# Nanobody substitutions against a Sphingomonadales carrier domain

The target is a carrier domain-containing protein from Sphingomonadales, possibly just one domain of it. Its site combined a largely hydrophobic helical face (S38, L39, F41, V42, M45, F46, E49) with loop residues I36, D37, L55 to A60 and F66 to F68.

Nothing was measured in the lab: every structure and effect came from computational prediction.

Target sequence: MKNDVIIADIAVMLRNIKRDDNLEIGPNTQISMLGIDSLDFVDLMFMIEERYDILVEFNANTDGTFPFDTVGCAADAVRLLIEQKHQTA

Starting nanobody: QVQLVESGGGLVQPGGSLRLSCVDSRSTSSILLANWYRQAPGKERELVAALAFEVFIEYADSVKGRFTISRDNAKNTVYLQMRDLKPEDTAVYYCNLLLLRSREFTPWGQGTQVTVSS

Predicted structure:
């Protein structure tokens, strides 16, 4: 699956969460700049899990780095999870 | 039936430290979102800190740099480390968890009192 498709899907999810169809969202958009809170983040993760039928898990030992810094980074992470599921299925 | 137990509160001097703990009595479920709230007399309950999916952390502006939320997965316990405590931090502190198995927030526990007094 190409990252462009995943980026578009995440953009739709974020617009739904923020209830703002006019949000400009591209690969370099910083998710932290969209003003999402912790519950919004949970909603996004659930939407991703349902859309791609994957389980989202993170290593809690990550050195303060938010793994979903930009929408592009989020798409890369989702792509890897989808690929990992297909390899172990 | 699920009962959260908050602990670690007490009376401290300004500038002091406390570590609050929150234990889910049903230790078999993964925690998707852990929240700490506080409620001072005559005020509404407010969010203090949140930890979602072990990676997304949110703090109230009034506690940034002083409070740290964390969890110990082996003990299924959530912590709030409070440093440089101020009189305005005086409140009953409550833990609230969103659990994977139920996909519901836990009922409110009794909370733990934090009193910061000169």
């Amino acid at each position: 699956m190409k990252n462009d498709v995943i980026i578009a899907d995440i953009a739709v999810m974020l617009r739904n969460i923020k209830r703002d169809d006019n949000l400009e969202i591209g690969p370099n958009t910083q998710i932290s700049m969209l003003g999402i809170d912790s519950l919004d983040f949970v909603d996004l993760m659930f939407m991703i899990e349902e859309r791609y039928d994957i389980l989202v898990e993170f290593n809690a030992n990550t050195d303060g780095t938010f793994p979903f810094d930009t929408v592009g980074c989020a798409a890369d992470a989702v792509r890897l999870l989808i690929e990992q599921k297909h390899q172990t299925a | 039936q699920v009962q959260l137990v908050e602990s670690g509160g007490g009376l401290v001097q300004p500038g002091g430290s406390l570590r609050l703990s929150c234990v889910d009595s049903r230790s078999t479920s993964s925690i998707l979102l852990a929240n700490w709230y506080r409620q001072a007399p005559g005020k509404e309950r407010e969010l203090v800190a949140a930890l979602a999916f072990e990676v997304f952390i949110e703090y109230a502006d009034s506690v940034k740099g002083r409070f740290t939320i964390s969890r110990d997965n082996a003990k299924n316990t959530v912590y709030l480390q409070m440093r440089d405590l101020k009189p305005e931090d005086t409140a009953v502190y409550y833990c609230n968890l969103l659990l994977l198995r139920s996909r519901e927030f836990t009922p409110w526990g009794q909370g733990t009192q934090v009193t910061v007094s000169s």

Numbering is sequential along each chain, not by an antibody scheme. Substitutions are always in the binder, and the start served as the first running best.

## V55I+F56I+E58R

In CDR2, V55 lay against target F41, F58 and P67, F56 covered target I36, D37, S38 and F41, and E58 hydrogen-bonded to target S38. The predicted change in binding was a large decrease. The mutant could not be placed reliably, leaving the cause unresolved.

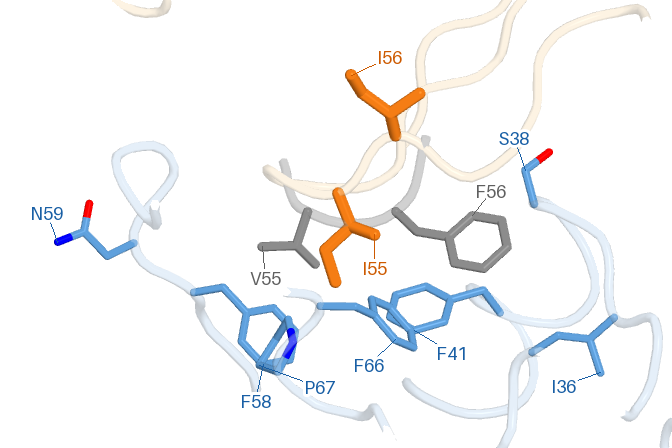
F56I and V55I overlaid on the earlier pose near target I36, F41 and P67, with old side chains gray, new ones orange and target residues blue. These views use one predicted model apiece and draw its polar contacts as dashes; a bond that most other predictions lack is treated as absent in the text.

## A50N+F53W

Binder A50 grazed target S38, while F53 sat on target F41, V42, M45 and F58. On this prediction, the pair would weaken binding. No dependable pose emerged; either larger side chain might have crowded the interface.

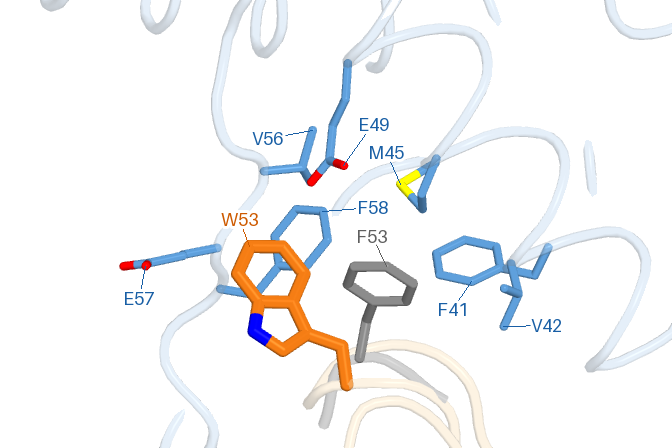
F53W overlaid on the earlier pose near target F41, V42 and M45.

## F53L

This time the ring on target F41, V42, M45 and F58 was replaced alone. With leucine there, predicted affinity slipped. The pose was uncertain, but hydrophobicity alone was apparently insufficient.

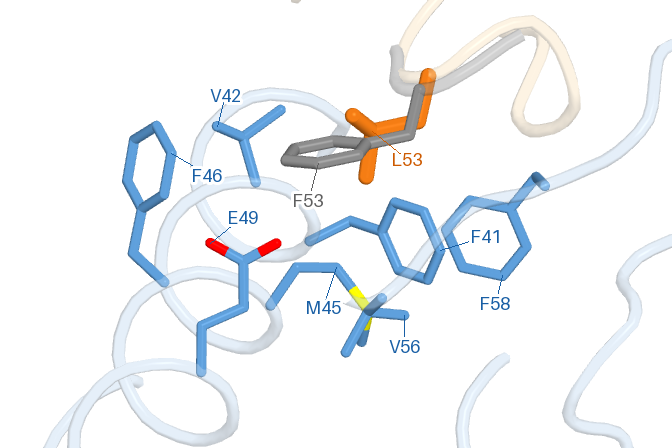
F53L beside target F41, V42, M45 and F58.

## L32M+N35S

In CDR1, L32 rested on target F46 and N35 brushed target S38. The computed call was essentially no change, so the start stayed. Methionine still reached F46, and serine gave up only a marginal contact.

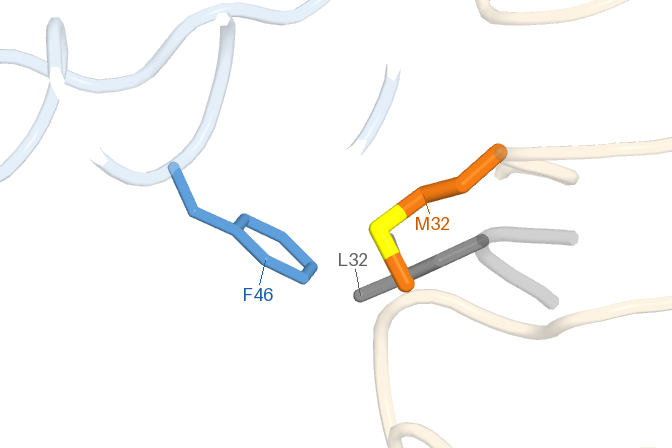
L32M beside target F46.

## F56Y+E58R

Binder F56 and E58 both met target D37 and S38, with E58 supplying hydrogen bonds. For this mutant, modelled affinity declined sharply. The pose was unreliable, though arginine could not have accepted hydrogen bonds as glutamate did.

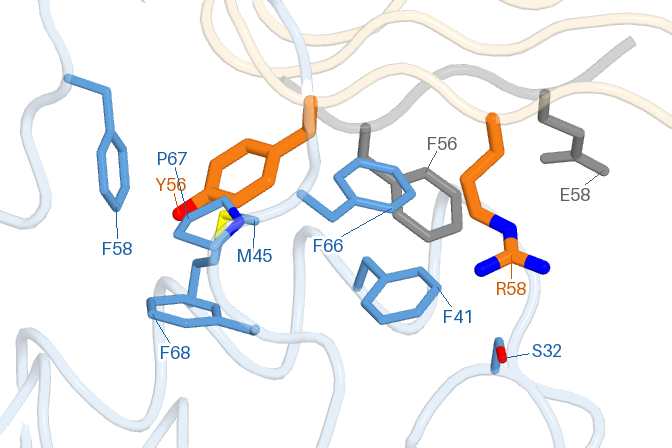
F56Y and E58R with target F41, M45 and F66.

## A52F+F56W+L98Y

Binder A52 skimmed target S38, F41 and V42, F56 covered the patch around S38, and L98 in CDR3 just reached target V42. Predicted binding went down. No convincing pose formed, perhaps because the bulkier rings did not fit.

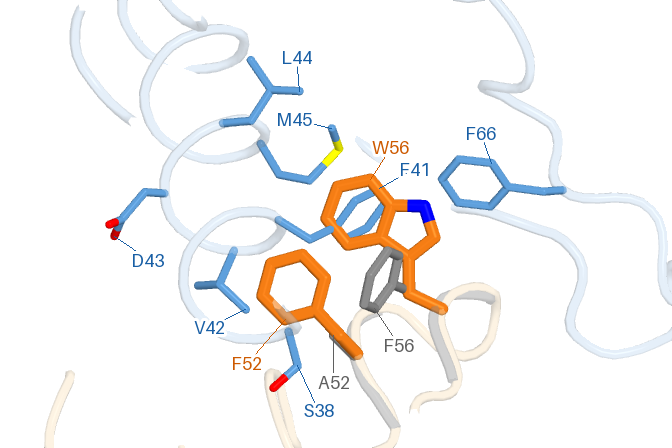
F56W and A52F overlaid on the earlier pose near target S38, F41 and V42.

## L32V+E54N+V55I

Binder L32 leaned on target F46, E54 grazed target A60, and V55 met target F41, F58 and P67. Computed binding increased, making this the running best. N54 hydrogen-bonded to the backbone of target F58, I55 also reached target F66 and F68, and V32 touched the target only lightly. Either CDR2 change could explain the gain.

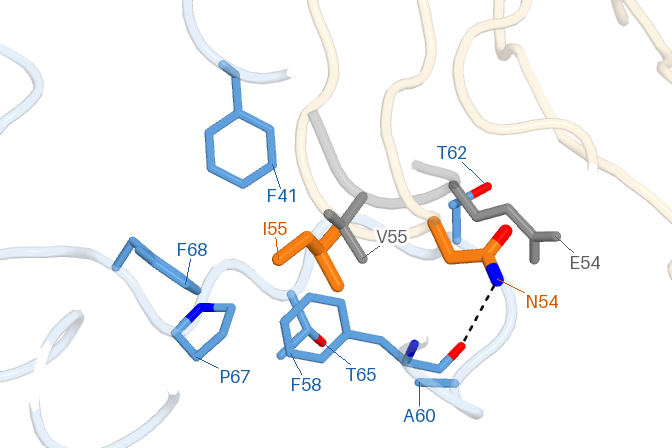
V55I and E54N among target F41, F58, A60 and F68.

## L100H

In CDR3, L100 made only glancing contact with target F46, L55 and E57. Histidine was predicted to strengthen binding and was carried forward. It nestled against target F46, E49 and L55 and hydrogen-bonded to E49, although binder F53 left target F41. A donor probably suited this acidic edge better than leucine.

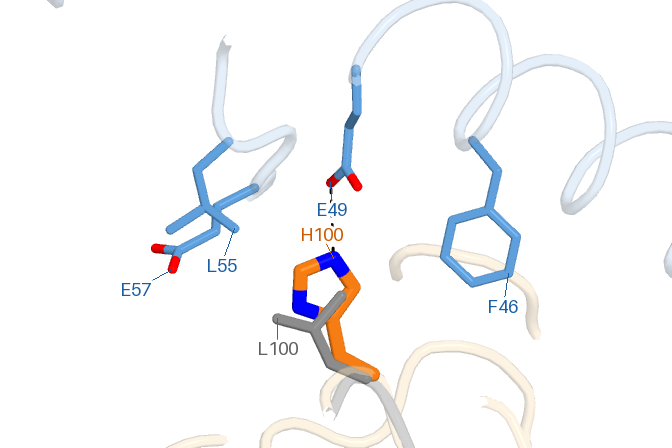
L100H beside target F46, E49 and L55.

## F53L+I55R+R103H

Binder F53 now lay on target V42, M45, F46 and V56, I55 filled the aromatic cluster around target F68, and R103 formed salt bridges with target E49 and E50. With these substitutions, expected affinity fell steeply. L53 still found hydrophobic partners, but R55 left the cluster for target D69 and H103 lost the salt bridges. The new ion pair seemingly could not repay those losses.

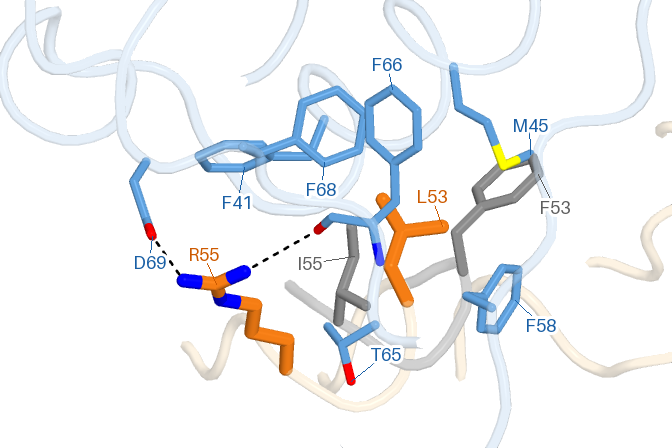
F53L and I55R near target F41, M45, F68 and D69.

## N54E+I55V+H100K

Binder N54 bonded to the target F58 backbone, I55 reached target F66 and F68, and H100 engaged target F46, E49 and L55. The prediction called this a loss. E54 dropped the backbone bond, V55 fell short of both rings, and K100 traded packing for a salt bridge to E49. Any of these could have contributed.

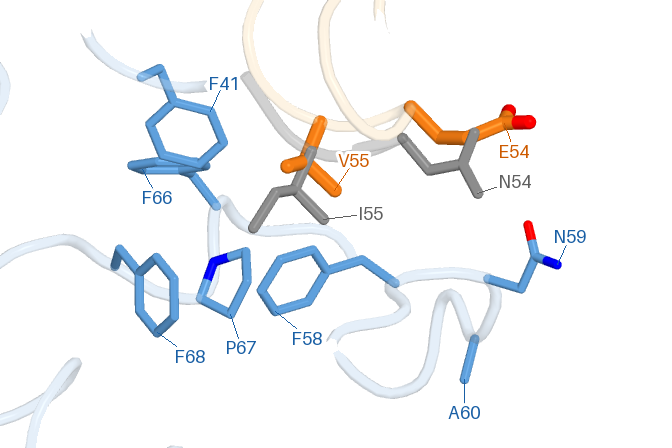
I55V and N54E near target F58, A60, F66 and F68.

## F53M+F56Y

Binder F53 bridged the target helix and V56, while F56 spanned target I36 to F66. The mutant's predicted affinity declined. M53 let go of target V42 and F46, and Y56 bonded to the target I36 backbone but lost D37 and F66. Binder N54's backbone bond also vanished, suggesting a shifted CDR2.

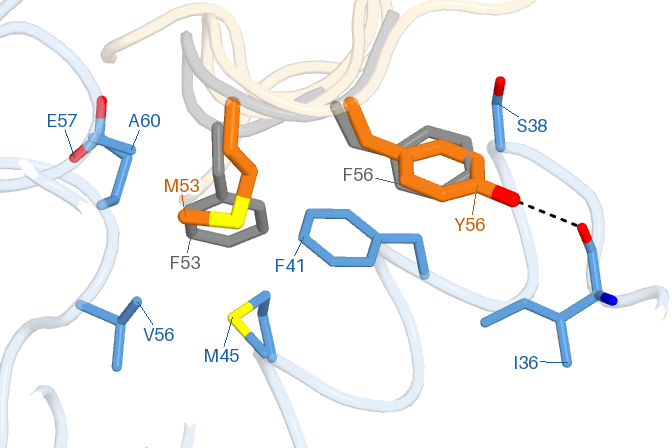
F53M and F56Y near target I36, F41, M45 and V56.

## I55V+H100P

Binder I55 sat among the target's aromatic rings, and H100 hydrogen-bonded to target E49. Modelled binding dropped. V55 lost target F68, and proline, which has no donor, made no lasting contact. Both losses plausibly mattered.

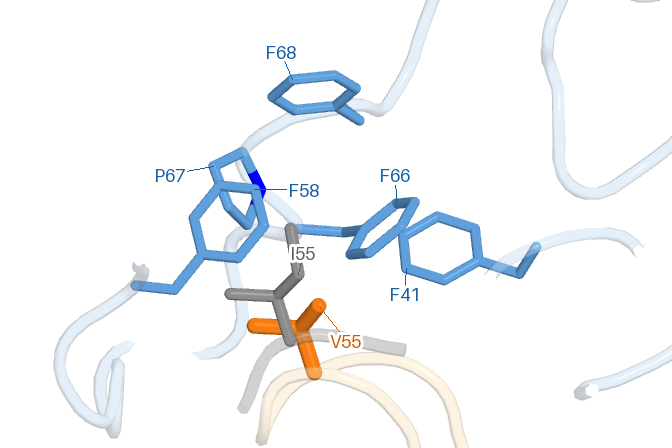
I55V among target F41, F58, F66 and F68.

## F56K

Binder F56 touched target I36, D37, S38, F41 and F66. The computed change was a decrease. Lysine lost I36 and F66 and formed no salt bridge with D37, so this patch probably valued a broad nonpolar ring over a complementary charge.

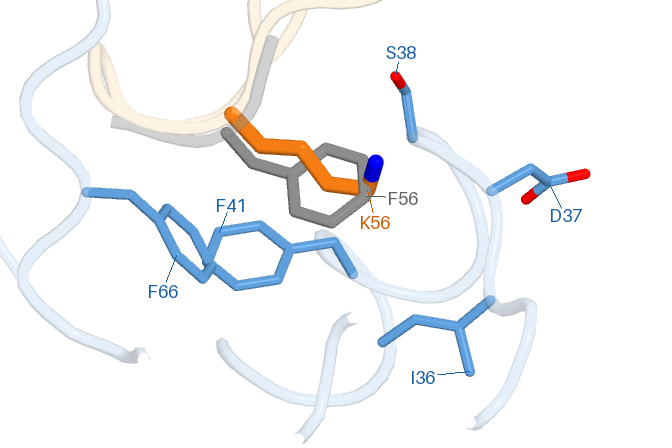
F56K near target I36, D37, F41 and F66.

## E58N+R103W

Binder E58 bonded to the side chain and backbone of target S38, and R103 lay on target F46 while pairing with E49 and E50. On this prediction, binding would be weaker. The shorter N58 hardly reached S38, and W103 kept only F46. Lost polar contacts were the likely cost.

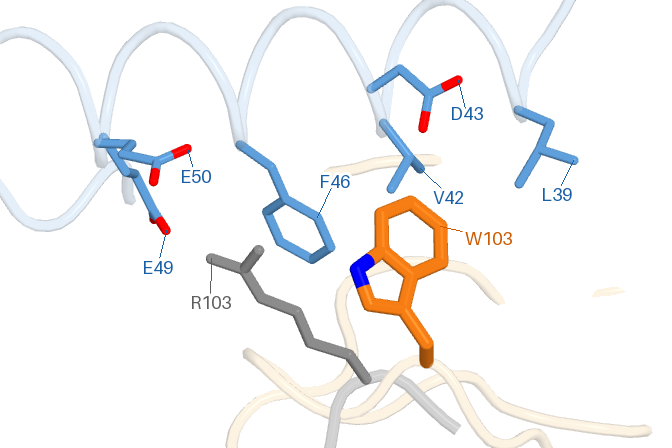
R103W beside target F46, E49 and E50.

## A34E+I57T

Neither A34 in CDR1 nor I57 in CDR2 consistently touched the target. With both replaced, predicted affinity climbed, and this became the running best. The new residues also stayed off the target, so contacts did not explain the gain.

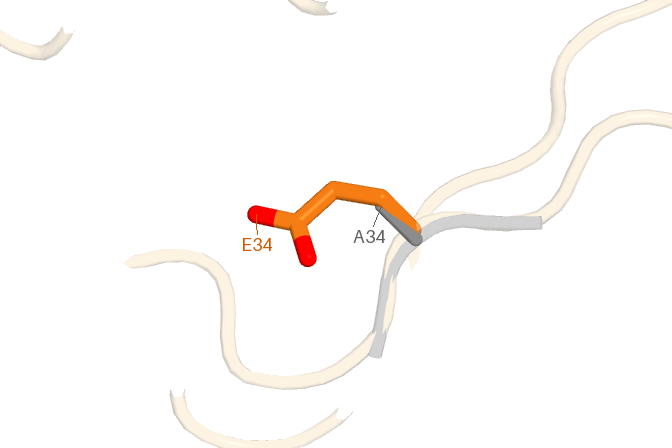
A34E, with no target residue close enough to draw.

## A52V+F53M

Binder A52 lightly touched target S38, F41 and V42, next to F53 on target V42, M45, F46 and V56. The computed call was a large loss. V52 packed more firmly, but M53 again gave up V42 and F46, and binder N54's backbone bond disappeared. Both methionine mutants shared these losses, suggesting that the ring helped seat the loop.

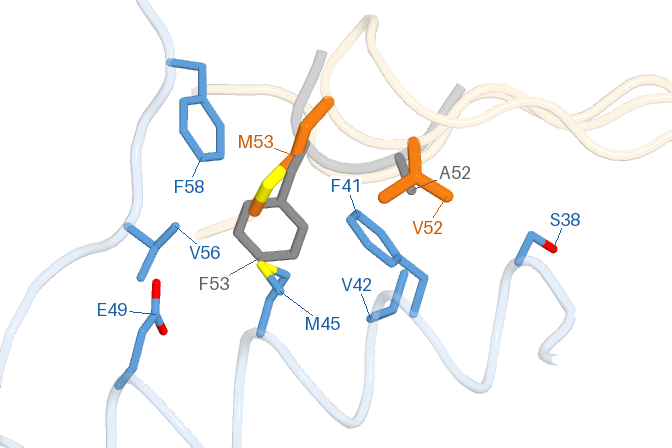
F53M and A52V near target S38, V42, M45 and V56.

## I31P

I31 in CDR1 had no persistent target contact. For this mutant, predicted affinity held about steady, and the running best was retained. Proline made no persistent contact either, and the loop apparently tolerated it.

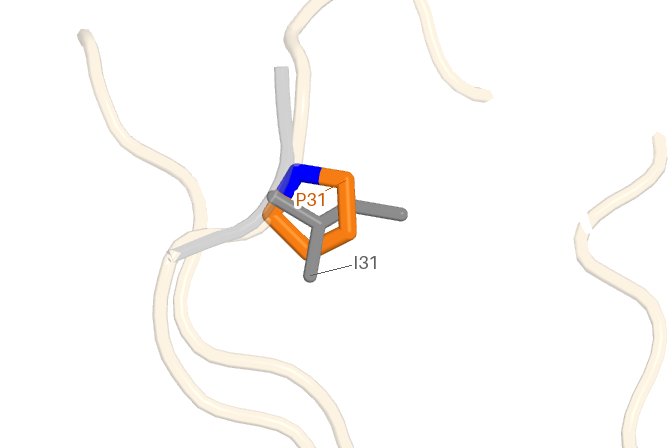
I31P, with no target residue within drawing range.

## F53T

Binder F53 still covered target V42, M45, F46 and V56. Predicted binding went far down. Threonine touched target F41, M45 and F58 instead, and binder R103 lost its salt bridge to target E49. A small polar residue presumably could not cover this hydrophobic surface.

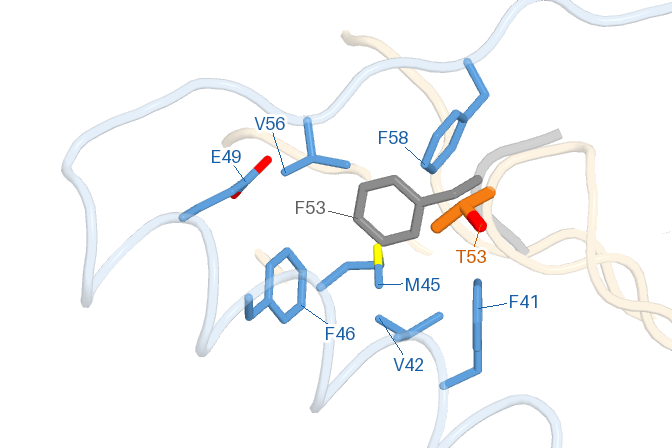
F53T near target F41, V42, M45 and F46.

## S29L+H100R

S29 in CDR1 stood clear of the target, while H100 met target L55 and hydrogen-bonded to E49. The predicted change was an increase, and both substitutions were kept. L29 stayed clear; R100 formed a salt bridge with E49, retained L55 and bonded to the target V56 backbone, while binder R103 lost its salt bridges. Arginine's combination of contacts, which lysine had not achieved, may explain the gain, though it was never tested alone.

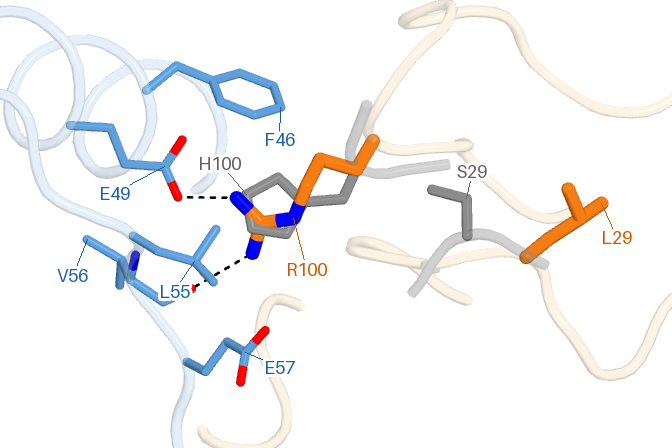
H100R and S29L, with target E49, L55 and V56.

## The final design

That mutant was the overall best, with a confidently modelled interface and far stronger predicted binding than the start. It carried S29L+L32V+A34E+E54N+V55I+I57T+L100R.

Final sequence: QVQLVESGGGLVQPGGSLRLSCVDSRSTLSIVLENWYRQAPGKERELVAALAFNIFTEYADSVKGRFTISRDNAKNTVYLQMRDLKPEDTAVYYCNLLLRRSREFTPWGQGTQVTVSS

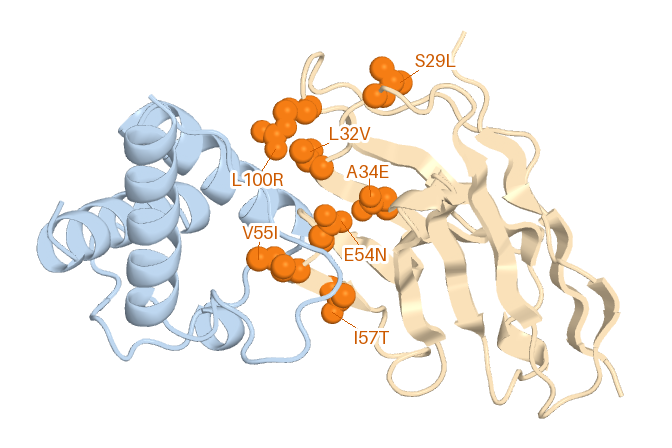
The final complex, with target pale blue, binder pale orange and side chains differing from the start as orange spheres.

## What the target wants

The predictions favored a hydrophobic CDR2 core: phenylalanine at binder 53 over target V42, M45 and F46, isoleucine at 55 in the aromatic cluster, and phenylalanine at 56 across target I36, F41 and F66. Binder V32 and L33 added nonpolar cover on the helix.

Around that core, they favored well-placed polar groups: asparagine at 54 for the target F58 backbone, glutamate at 58 for target S38, and histidine or arginine at 100 for target E49, with packing on L55 retained.

They argued against replacing either phenylalanine, since every mutant that did so fared worse, and against trading packing for charge. Losing binder E58 or R103 also accompanied poorer predictions, but only alongside other substitutions.